Side-chain swaps in a minibinder against a DUF6455 protein

The target is a DUF6455 domain-containing protein from Rhodobacterales, possibly one domain of it. Its site is mostly helical, mixing aromatic and aliphatic side chains with polar and charged ones.

Target sequence: MSDLDMPTQPNLVLGPENDHYWLVQRMAKATGIDLVRAANTDILTQQDWAGIVTHCRGCTWSDGCGRWLDQPDDAQRDLPKPCINRKRLAEIKAELEEL

Starting binder, 94 residues: NNIFEPLTIEDIEDYIRLMEKAKRRGNLALLSLIAFTLLMRLKDAGHVSKKIEEAWKLSYEIFTSKGYSREEKAEKSEKLIKLVKEIKKDVEKQ

Every structure and outcome here is computed by a prediction model, and none is measured. Each trial alters the working design, the best variant so far, and is compared with it. Residues belong to the binder unless marked as the target's.

Q: What do the loop swaps N27R and T64S do?

A: The variant far outperforms the start in silico, and both carry forward. R27 gives up the asparagine's hydrogen bond to target Q46, which now bonds to the backbone of L28, A29 and L30. S64 grazes target E17, where T64 has no steady partner. Anchoring the start of helix 2 may explain the gain, but neither swap is isolated.

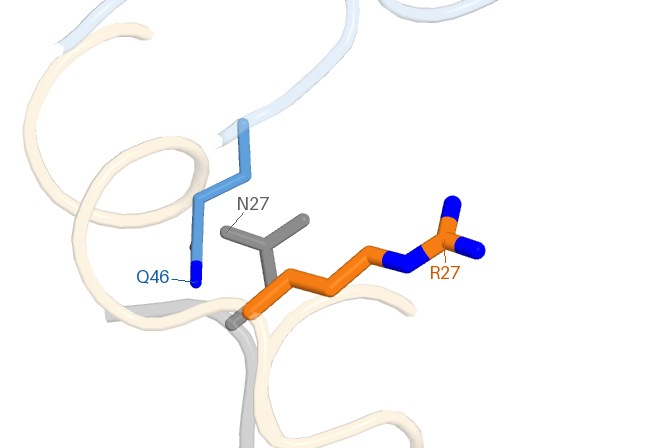
N27R beside target Q46, with the old side chain gray, the new one orange and target residues blue. These views use one predicted model apiece and draw its polar contacts as dashes; the text follows the consensus of the predictions, so the two can differ.

Q: How does E53S fare in helix 3?

A: It scores about level and is not kept. Neither side chain holds a steady contact with the target.

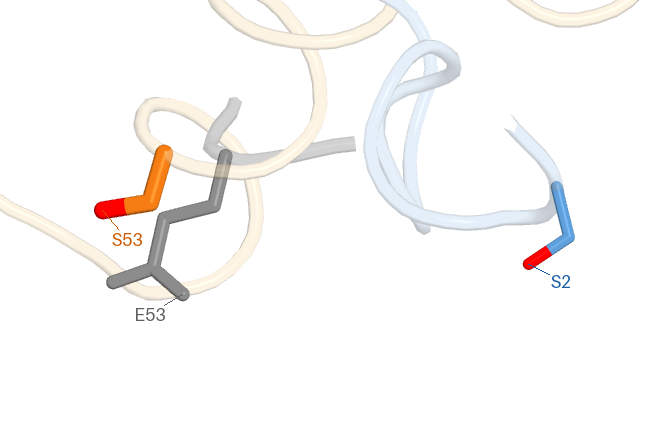
E53S with target S2.

Q: What follows from R27E with L33R?

A: The pair is far inferior by the score, and the binder cannot be placed reliably. R27 only brushes target Q46, but L33 in helix 2 nestles against target Q25, L35 and W49. Burying a charge in that largely hydrophobic patch is the likelier cause.

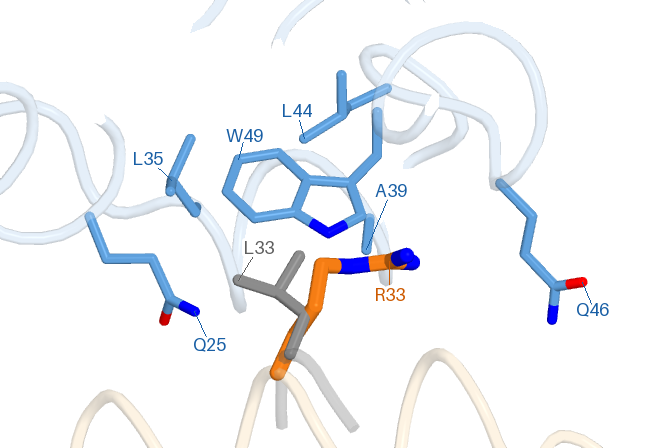
L33R with target Q25, L35 and W49.

Q: And T37R with Y60N?

A: This variant underperforms badly in silico, with no trustworthy placement. In the working design, T37 rests against target V36, while Y60 lies along target E17, N18 and Y21, hydrogen bonding to the first two. Crowding by arginine or loss of the ring's contacts could be responsible.

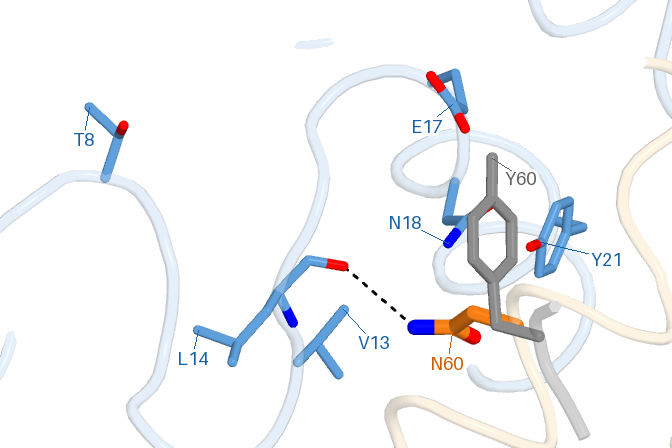
Y60N with target E17, N18 and Y21.

Q: What happens with Y15I and S65N?

A: The modelled interaction gets much weaker. In helix 1, I15 loses the tyrosine's contact with target V36, perhaps for lack of reach. N65 keeps a side-chain hydrogen bond to target E17 but lacks the backbone one. A new bond from K21 to target N40 does not compensate.

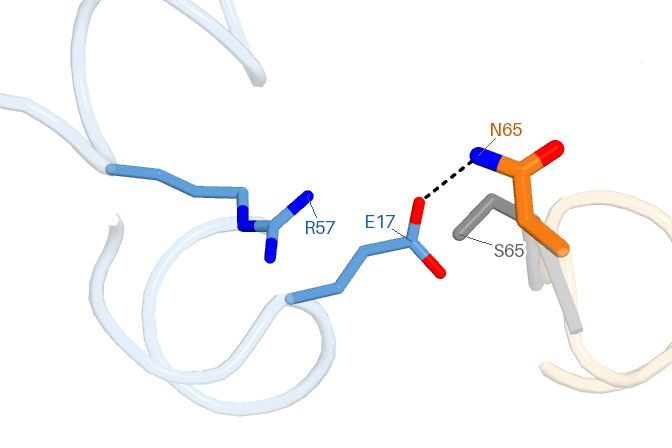
S65N with target E17 and R57.

Q: Where do L30Y and E53K lead?

A: They fall far below the working design by the score. L30 fits against target A39, T45, Q46 and W49, whereas tyrosine loses target T45 and W49. Position 53 still has no steady partner, so a poorly fitting ring is the main suspect.

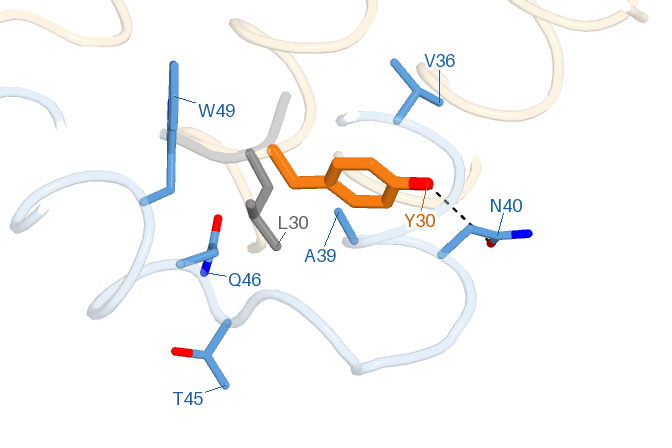
L30Y with target A39, T45, Q46 and W49.

Q: What does Y60E do on its own?

A: The modelled interaction gets stronger, and E60 joins the working design. Glutamate gives up the hydrogen bonds to target E17 and N18, stays against target N18 and Y21, and bonds to target W22. A carboxylate suits the indole NH of tryptophan, which may help, as may the reduced bulk.

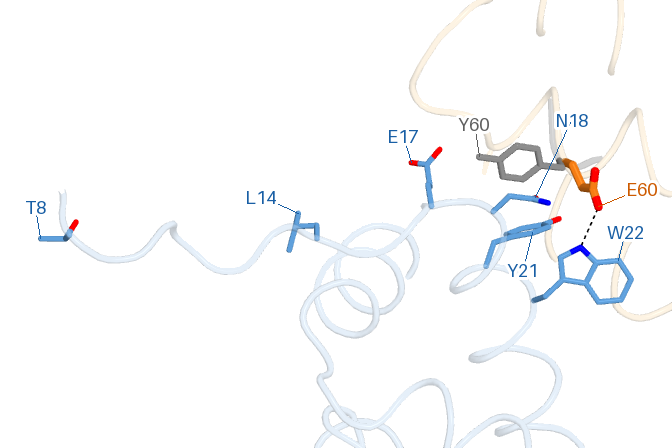
Y60E with target E17, N18, Y21 and W22.

Q: How about reversing that charge with E60R?

A: Arginine underperforms in silico, so E60 stays. R60 hydrogen bonds to target N18 but leaves target Y21 and W22. The S59 backbone also loses its bond to target Y21, although L30 gains contact with target T45. The long cationic side chain seems a poorer fit.

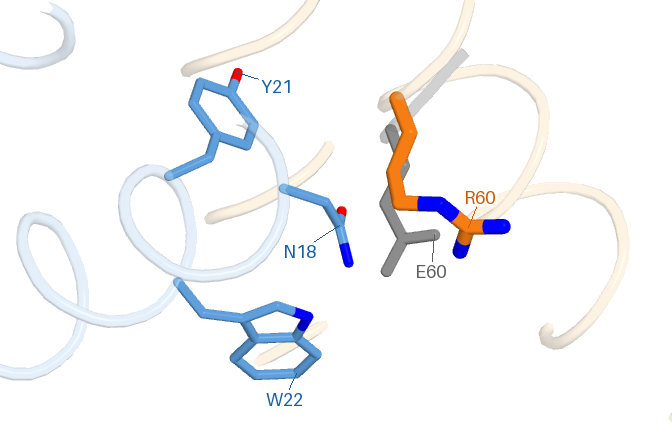
E60R with target N18, Y21 and W22.

Q: What comes of Y15F with S64N?

A: The result is far inferior by the score, and the binder shifts position. F15 loses target V36, and N64 loses serine's faint touch on target E17. Elsewhere, F4 leaves target G32, F36 leaves target Q25, and the L30 backbone releases target Q46. The tyrosine hydroxyl may matter, but either swap could drive the shift.

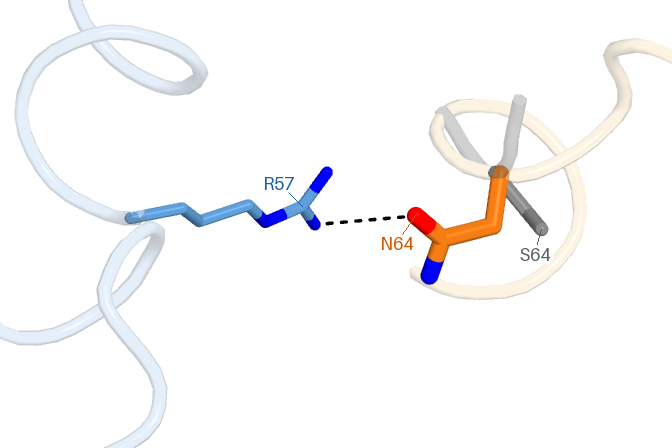
S64N with target R57, the old binder overlaid on the new pose.

Q: How do F4K and F36G fare?

A: Together they outperform the working design in silico, and both are kept. Loop position 4 trades contact with target G32 for a salt bridge to target D73 and contact with target Q76. G36 only skims target Y21, W22 and Q25, which the ring covers. I3 now meets target K29, and the A29 and T37 backbones bond to target W49 and Q25 respectively, while S59 loses its bond to target Y21. The charge pair may help, and glycine may let helix 2 settle closer, but their effects cannot be separated.

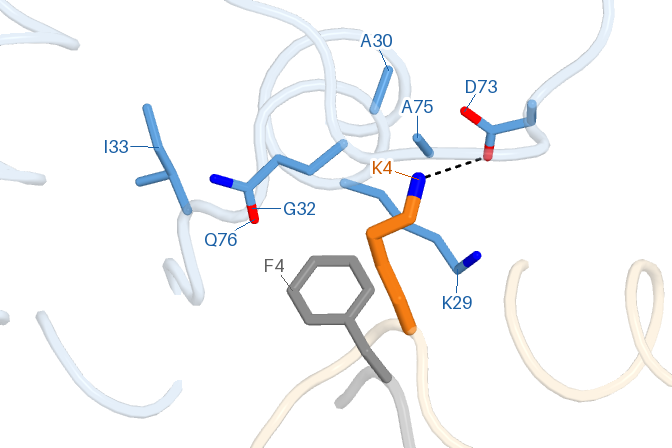
F4K with target G32, D73 and Q76.

Q: What about A29L with W56V?

A: The modelled interaction is essentially unchanged, and neither is adopted. L29 keeps the backbone bonds to target Q46 and W49, and valine, like tryptophan, reaches target W22. R41 gains target K29 as M40 loses target W22.

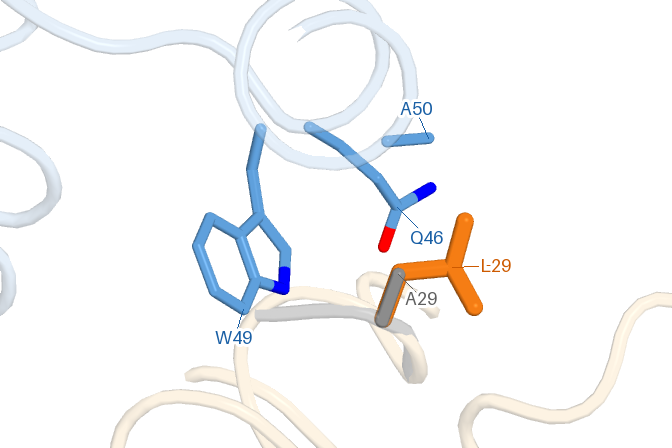
A29L with target Q46, W49 and A50.

Q: What is the effect of R27S and F63M?

A: They roughly tie with the working design, which stands. Position 27 still just brushes target Q46. Methionine loses target E17 but keeps target Y21, W49, A50 and V53, suggesting that a flexible hydrophobic chain can stand in for the ring.

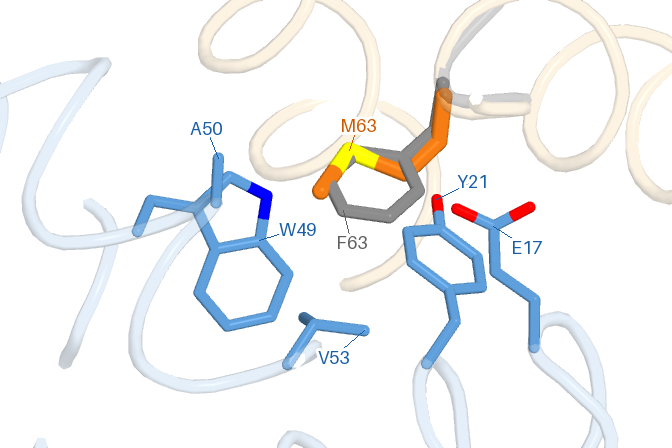
F63M with target Y21, W49, A50 and V53.

Q: And T37A with F63I?

A: The modelled interaction becomes far weaker. A37 loses the backbone bond to target Q25 and scarcely reaches target V36. I63 drops target E17 and A50, though its backbone bonds to target R57. I3, Y15 and L33 also lose target D34, V36 and Q25 respectively. Alanine may be too small, or branched isoleucine the wrong shape.

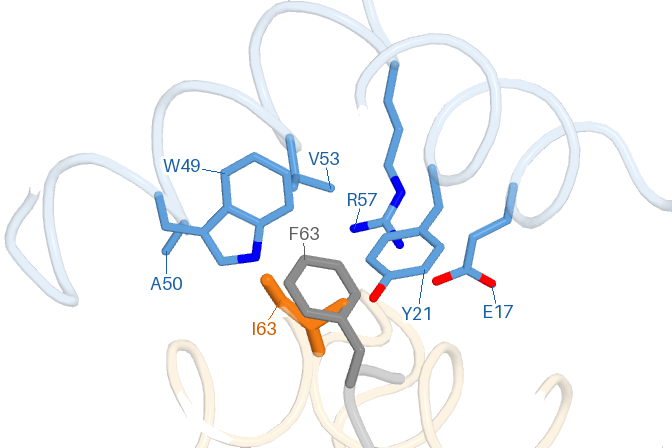
F63I with target Y21, W49, A50, V53 and R57.

Q: What does S64G change?

A: The score holds about steady, and S64 remains. Both residues only graze target E17, so the serine hydroxyl appears dispensable.

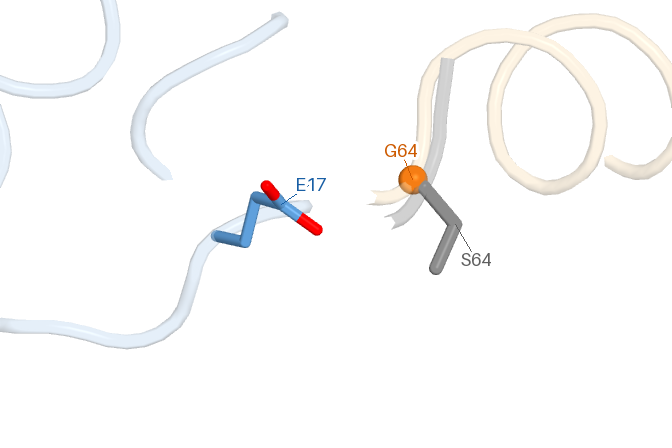
S64G with target E17.

Q: How do T37N and S59L compare with the working design?

A: They are inferior by the score. N37 keeps target V36 but loses the backbone bond to target Q25, while L59 presses on target Y21 and W22, which serine hardly reaches. R27 gains a salt bridge to target D42 and L33 a backbone bond to target Q25, yet I3 leaves target K29 and D34, and Y15 leaves target V36. The losses apparently outweigh the gains.

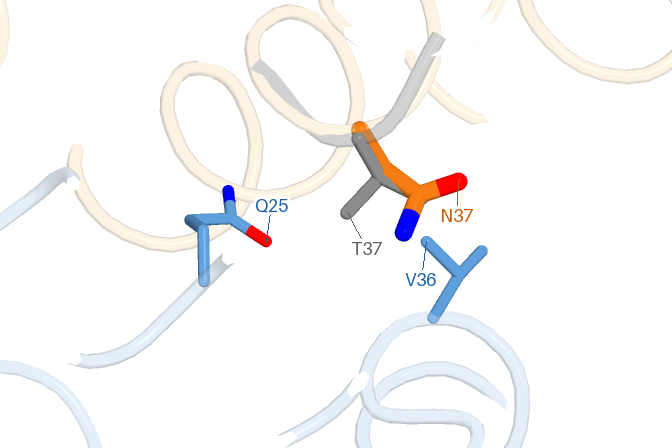
T37N with target Q25 and V36.

Q: What results from A29Q with E60V?

A: The pair performs about equally in silico and is set aside. Q29 preserves alanine's contacts with target Q46 and W49. V60 lies against target N18, Y21 and W22 without glutamate's hydrogen bonds, so fit may matter more than charge here.

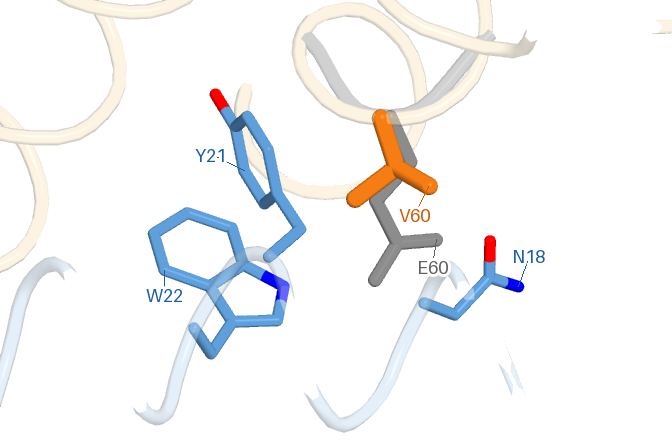
E60V with target N18, Y21 and W22.

Q: What do K4N and R27E bring?

A: The modelled interaction stays much the same, as does the choice of working design. N4 exchanges target D73 and Q76 for hydrogen bonds to target K29, so the salt bridge seems replaceable. E27 skims target Q46 as arginine does, which points to L33R as the trouble in their earlier pairing.

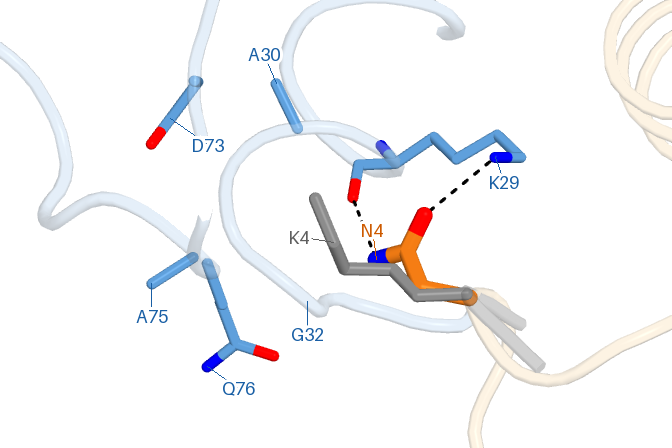
K4N with target K29, D73 and Q76.

Q: What happens with I3L and K43V?

A: The variant is on a par by the score and is not kept. Leucine, similar to isoleucine in size and character, retains target K29 and D34. Position 43 makes no lasting target contact either way.

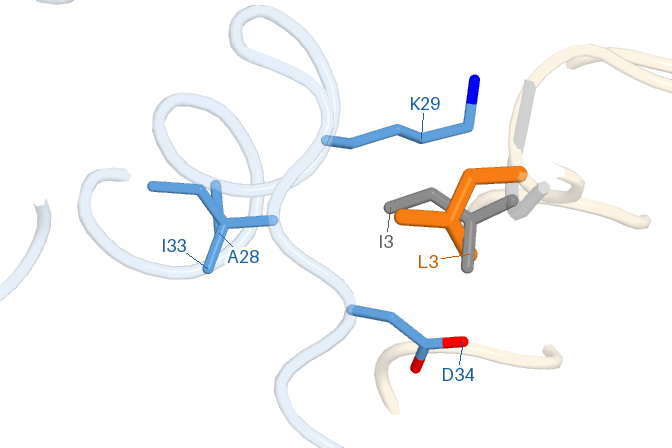
I3L with target K29 and D34.

The best design overall carries F4K, N27R, F36G, Y60E and T64S. It far outperforms the start in silico, with a confidently predicted interface.

Final sequence: NNIKEPLTIEDIEDYIRLMEKAKRRGRLALLSLIAGTLLMRLKDAGHVSKKIEEAWKLSEEIFSSKGYSREEKAEKSEKLIKLVKEIKKDVEKQ

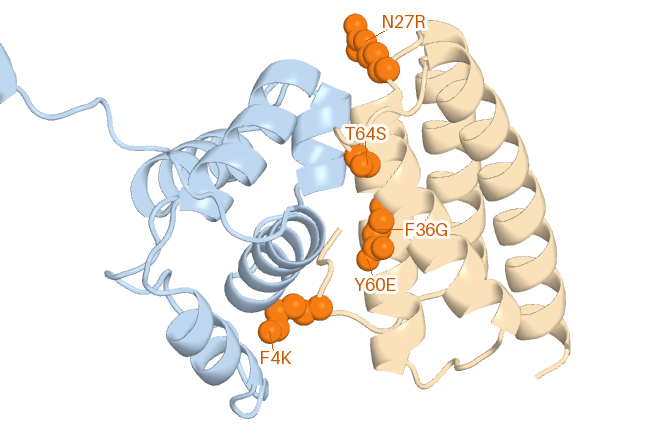
The final complex, with the target pale blue, the binder pale orange and side chains that differ from the start as orange spheres.

The predictions favor a binder whose helix 2 offers backbone hydrogen bonds to target Q46 from positions 28 to 30, with leucines at 30 and 33 against target W49. They favor phenylalanine or methionine at 63, threonine at 37 and tyrosine at 15, though the evidence comes from paired swaps. Position 60 does well with glutamate or valine beside target Y21 and W22, and glycine at 36 does well alongside lysine or asparagine at 4. S32, D44 and S65 supply polar links to target Y21, K29 and E17 respectively, while positions 27, 29 and 43 appear tolerant.

The predictions disfavor tyrosine or arginine at 60. They also disfavor variants containing arginine at 33, tyrosine at 30, isoleucine at 63, asparagine at 60, 64 or 65, or any tested replacement of Y15 or T37.